Substitutions in a minibinder for a Micrococcales acyltransferase

Target acyltransferase: MMRRLVGRFCALVFFLFSAGRVRGRRFIWMPPFTLKIERGGRLTIGNDVMIARGARVAVRATDLKISDSVFISQNVTLVAYAPLSIGTGTLIGENCSVHTENHGPAGKRDQFTNFPITIGNEAWLGSGVAVLPGATIGAGTVVGANAVVRGELIDGGTYVGVPVRRVR

Starting minibinder: MEETLRLVDAQEAVYLDLFPPENEESRMYIRFSFKHLKRLIRKGLVDKETIVMIMEDIARSRGLDVEDPRIQEWFEKVRS

Computed backbone of the complex, before any changes:
């Protein structure tokens, strides 16, 4: 009961301070954190979500959706300049980074590309995982610590390495 | 599956016992992590090697000594 009341209060505070651009009913976001919602950005957070300290979240011109019962551990970075979704019950380990934006090729640093990222339900991202633009991580997929995810990971697989390869 | 879940429960208890109650952050991470791991096990989404890999990452993330005999004992049992 106490945790549900704290989560409702937290959701109200974020809604008010963001002028309605952070939406949710019951979540806990532990300080310290960096939240930058730029033009056209919206952050939607489900119920029973916990975001641990040190998070760095940037959203612009798109929706960042964190579904119910997601646990985001310490020092996770989320950059959503294209659609970014995290499915129900997913765990994102500490020091993970999820970025939809690439810098342009060498010599064309003013060209940025953005590709959406989808992380399915009940996924597990180990500590220090980097999720690159355009990645899809299927439901129930496990990604080993310090892996770099590019491309599509099929549901229910276990992936490790840089770049990831399926091992189970 | 029931034996694997019992062993994982025992491992969670070992990890929690290594942290005093005031270290709420580490205990919270352990509880949430094992809750998610057990859900994956019940759905048949992970094999024994993946389970051990996950439990090792949980321990390292909280600064536990993965080589601790108490931790290693249960890894061996889960793999068999």

Every structure and every effect on binding described here comes from computer prediction, and none has been measured.

The first variant, L40F/D57M, is predicted to be very harmful. On the binder's second helix, F40 keeps the leucine's contacts with target E122 and W124 and also reaches V142. On the third helix, D57 hydrogen-bonds to target S127, including its backbone. Methionine gives up those bonds and lies against G126, G144 and A145, while binder M53 loses target G144. The missing polar anchor is a plausible cause, though the pair does not separate the substitutions.

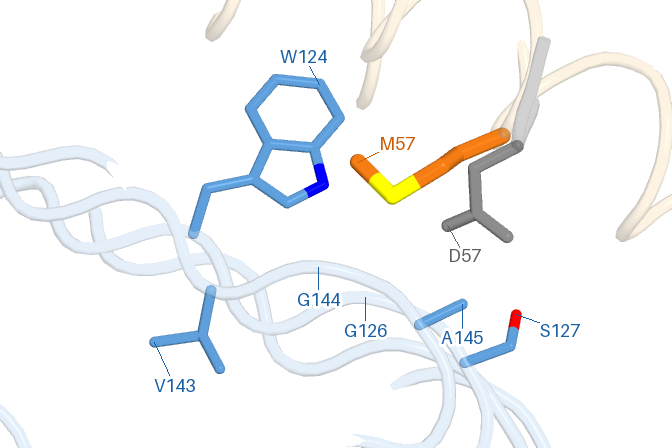
D57M near target W124, G126, S127 and G144, with the old side chain gray, the new one orange and target residues blue. In every panel, a dashed line is a polar contact in that particular model; the description keeps to bonds found in a majority of the models.

With L37W/D57E, again made on the starting design, the prediction is also very harmful. Binder L37, on the second helix, only grazes target W124, and the variant cannot be placed reliably enough to read new contacts. Tryptophan may be too bulky here, or glutamate, despite keeping the charge, too long to meet target S127.

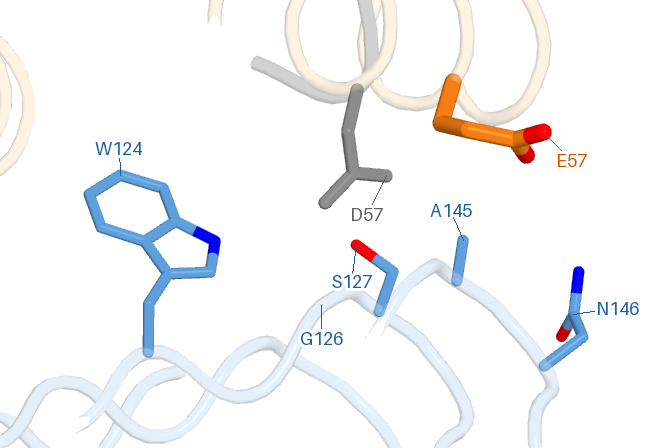
D57E near target W124, S127 and A145, with the variant overlaid on the earlier design's pose.

E25S, on the second helix, is predicted to be harmless, with no real gain. Serine keeps a hydrogen bond to target Q74 but loses the glutamate's packing and salt bridge with R53. Elsewhere, binder H36 switches its hydrogen bond from the backbone of target G89 to that of S69, and binder T50 gains one to target R168. The salt bridge seems dispensable or compensated, and the starting design remains the running best.

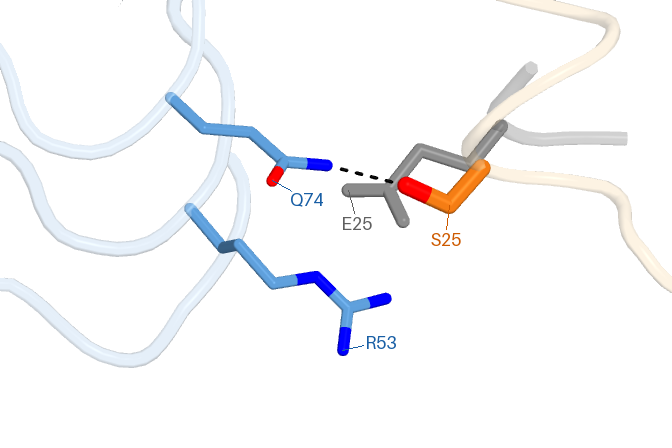
E25S with target R53 and Q74.

The pair M28L/D57Y is predicted to be severely harmful. M28, on the second helix, had rested against target M50, and D57 had held target S127. The variant's position on the target is too uncertain to say what replaces these contacts. A large aromatic ring seems a poor stand-in for a short carboxylate, but the leucine could contribute too.

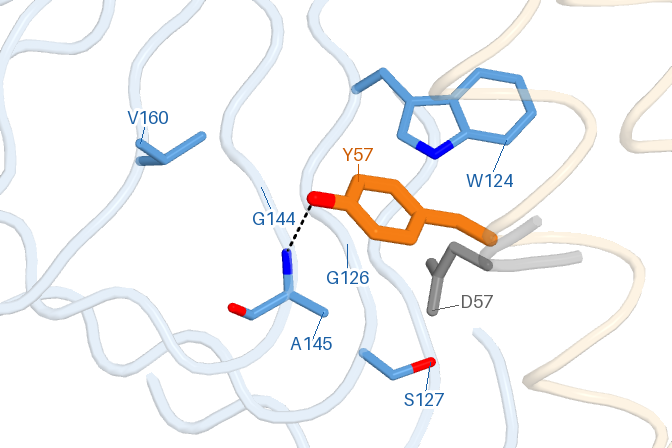
D57Y near target W124, G126, S127 and V160.

For K43N/R62Q, the predicted effect is harmless, leaving things about where they were. K43, on the second helix, forms a salt bridge with target E122, and R62, on the third, forms one with target E94. The shorter, neutral replacements only brush those partners, with Q62 also just reaching target Q74. Exposed ion pairs often contribute little because water competes for them, which may apply here. Neither substitution is kept.

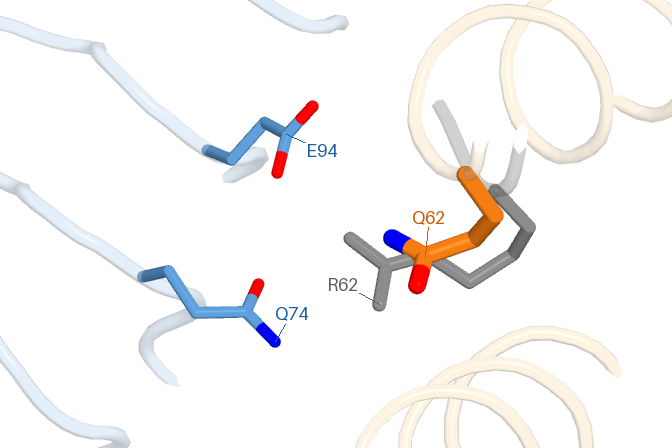
R62Q with target Q74 and E94.

Y29F is predicted to be harmless, an essentially neutral change that is not carried forward. This second-helix ring lies against target F71 and S73 with or without its hydroxyl, suggesting that the hydroxyl does little. Binder H36 picks up a hydrogen bond to the backbone of target S69, and binder D57 adds packing against target S127.

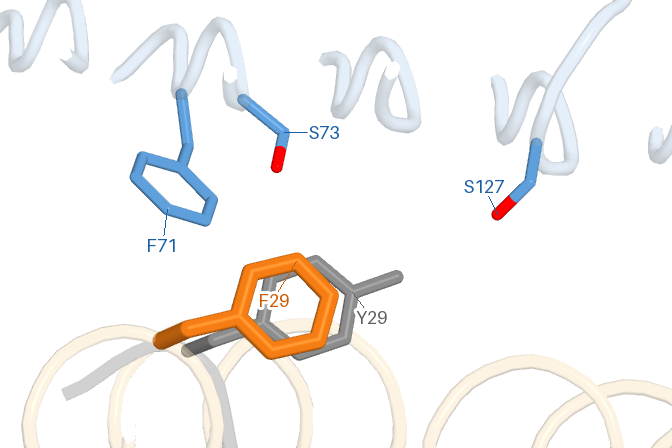
Y29F with target F71, S73 and S127.

Turning two aspartates into amides, D47N/D57N, is predicted to be very harmful. In the loop between the second and third helices, N47 still touches target R168 but cannot keep the salt bridge. N57 loses the hydrogen bonds to target S127 and makes only glancing contact with A145. Either loss could be responsible.

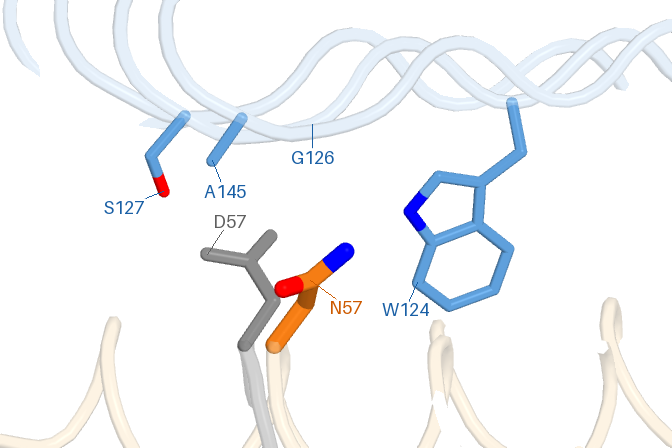
D57N near target W124, G126, S127 and A145.

F34K is predicted to be harmful. Neither side chain at this second-helix position makes lasting contact with the target, so the interface offers no explanation. The phenylalanine may support the binder's own fold.

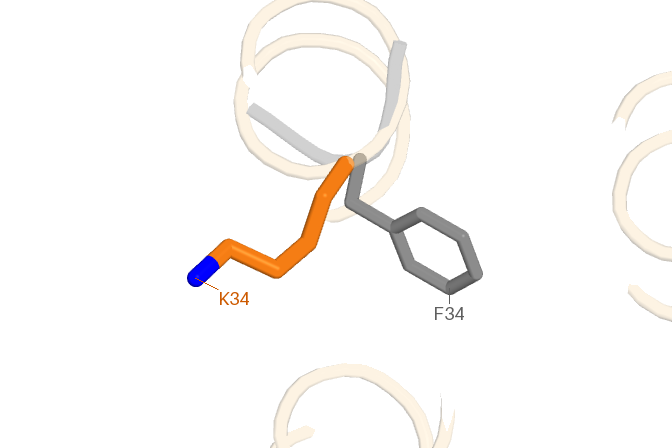
F34K, with no target residue close enough to draw.

On its own, D57N is predicted to be very harmful. Asparagine is nearly the size of aspartate, yet it merely skims target W124, S127 and A145, and the hydrogen bonds are gone. A carboxylate is a strong acceptor for backbone NH and serine hydroxyl groups, whereas the amide is uncharged and swaps an accepting oxygen for a donor. Together with the methionine, glutamate and tyrosine variants, this suggests that the site needs both aspartate's charge and its short reach.

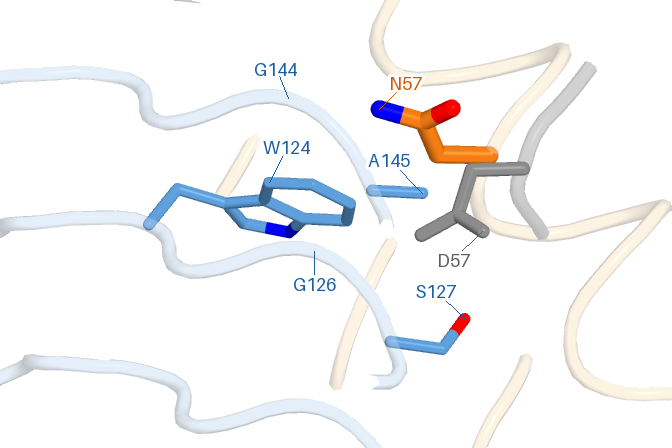
D57N with target W124, G126, S127, G144 and A145.

Y29L/T50W comes out as very harmful in the prediction. L29 retains target F71 but loses S73. On the third helix, T50 had fitted against target V142 and T158 and hydrogen-bonded to T158. Tryptophan drops that bond and lies across T158, V160 and V167. Binder E25 gains target M30, but binder M53 and I54 lose target G144 and V142, respectively. The large ring may wedge the helix away, although its effect is not isolated.

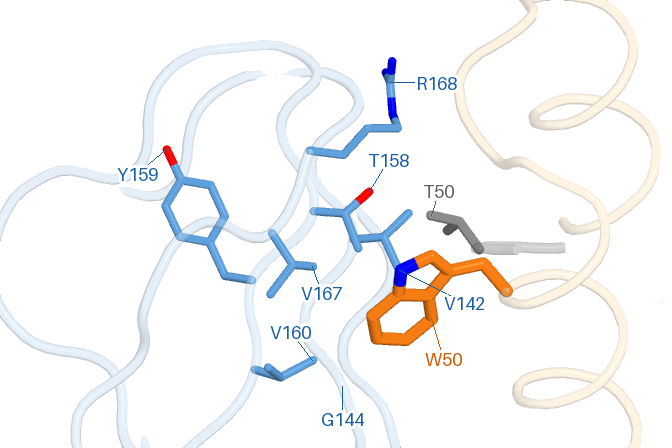
T50W among target V142, T158, V160, V167 and R168.

Y29N/F32Y, both on the second helix, is predicted to be helpful and becomes the running best. N29 touches target F71 but no longer S73. Y32 keeps the phenylalanine's contact with F71, adds target M50 and hydrogen-bonds to target R3. Binder H36 also gains its bond to the backbone of target S69. Tyrosine seems suited to a nonpolar patch with a polar group in reach, but the credit belongs to the pair.

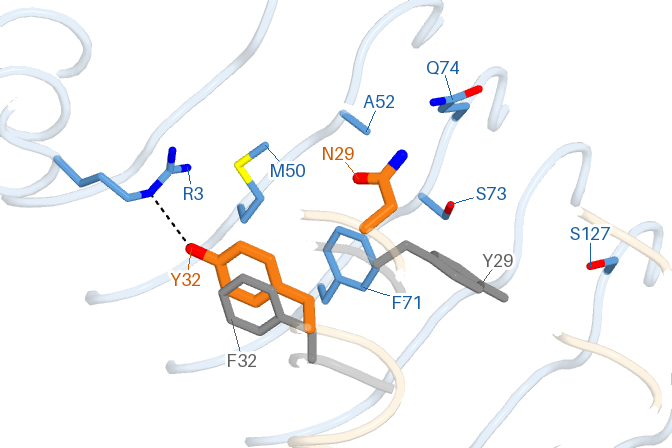
Y29N and F32Y near target R3, M50, F71 and S73.

On this new background, M28V is predicted to be harmless, making no appreciable difference. The short, branched valine loses the methionine's contact with target M50, and binder Y32 loses its hydrogen bond to target R3. Neither interaction therefore looks essential, which cautions against explaining the previous gain by that bond alone. M28 stays.

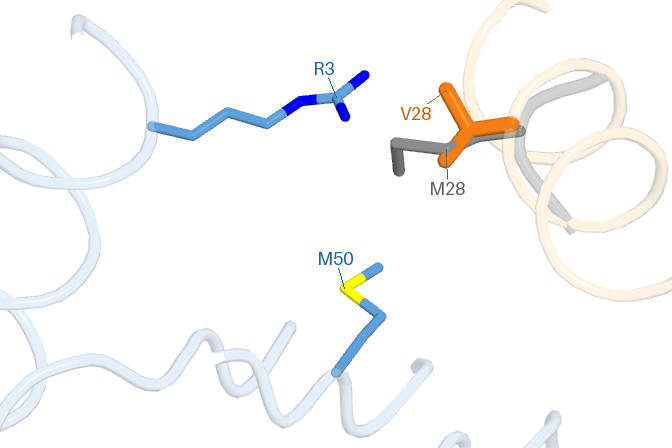
M28V with target R3 and M50.

The prediction for S33Y is helpful, and it joins Y29N/F32Y in the running best. The small serine on the second helix has only marginal contact with target F71, L91 and W124. Tyrosine settles against these side chains and hydrogen-bonds to target S73 and the backbone of E94, while binder E25 loses a bond to the backbone of target R53. The ring probably fills an underused hydrophobic space, with its hydroxyl finding partners at the edge.

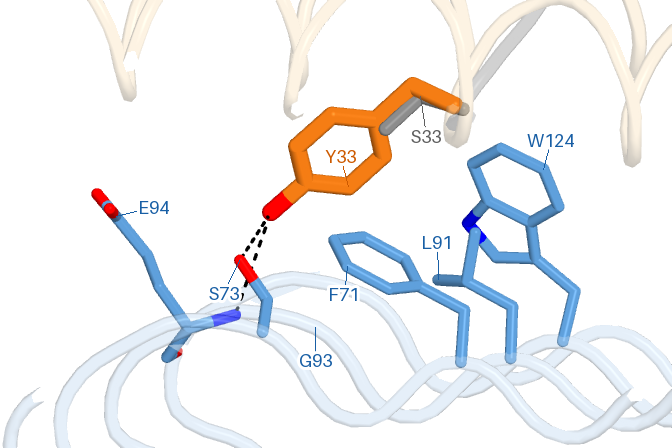
S33Y with target F71, S73, L91, E94 and W124.

Y15L/R62H is predicted to be harmless but no improvement, so it is not kept. Position 15 is on the first helix, and in this background neither it nor position 62 engages the target consistently, before or after. Binder M28 and Y33 gain packing with target M50 and S73, respectively, while binder R39 and L45 lose theirs with target E122 and G140. These small shifts may cancel.

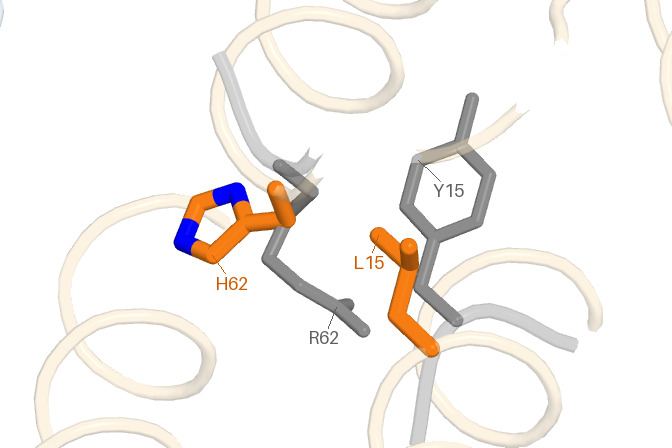
Y15L and R62H, with no target residue close enough to draw.

D68H, in the loop after the third helix, is predicted to be harmful. Neither residue holds a contact with the target, and binder R62 even regains its salt bridge with target E94. The contacts do not account for the loss, which might arise within the binder.

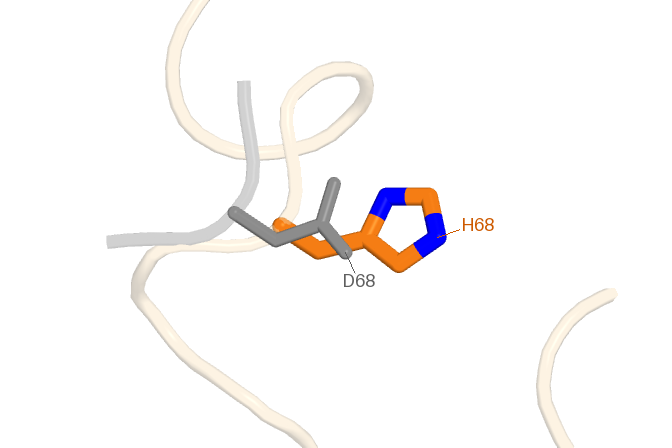
D68H, with no target residue near enough to show.

In the same loop, D65S is predicted to be very harmful. The aspartate has no persistent target partner, yet the serine variant yields no trustworthy binding arrangement. Aspartates often stabilize turns by bonding to nearby backbone, so a structural role is possible, though unproven.

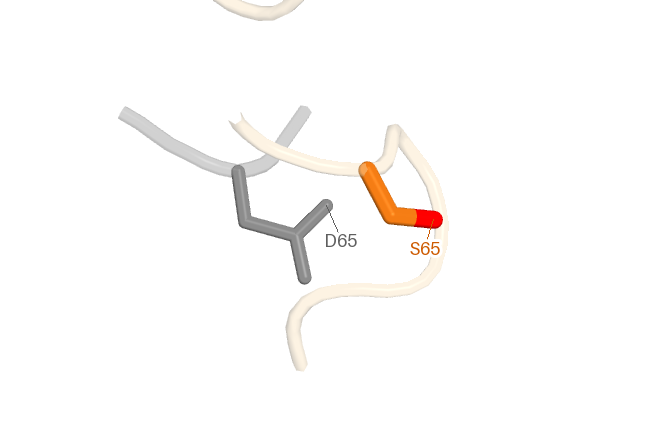
D65S overlaid on the earlier design's pose, with no target residue close enough to draw.

The best design overall is Y29N/F32Y/S33Y, which has a confidently modelled interface and is predicted to bind far better than the start: MEETLRLVDAQEAVYLDLFPPENEESRMNIRYYFKHLKRLIRKGLVDKETIVMIMEDIARSRGLDVEDPRIQEWFEKVRS

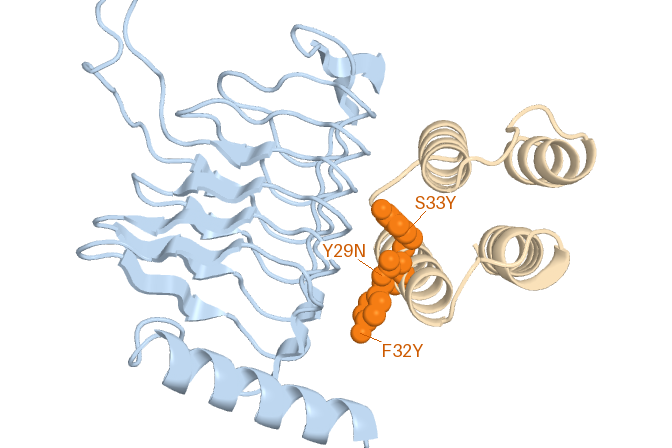
The final complex, with the target pale blue, the binder pale orange and side chains that differ from the start as orange spheres.

The predictions favor a binder that covers the target's F71, L91, W124 and V142 surface with its second and third helices. They favor tyrosine at binder position 33, combining a ring for packing with a hydroxyl for hydrogen bonding, and the N29/Y32 pair beside target F71. Binder H36 and the nonpolar L37, L40, I54 and I58 surround target W124, although their individual contributions are not isolated. The clearest requirement is aspartate at binder position 57, facing target S127. Small, polar T50 and acidic D47, near target T158 and R168, look worth retaining, on the weaker evidence of paired substitutions.

The salt bridges from binder positions 25, 43 and 62 appear negotiable, as does the contact from M28. The predictions argue against replacing D57, probably against bulk at position 50, and against assuming that binder residues off the interface, such as F34, D65 and D68, are free to change.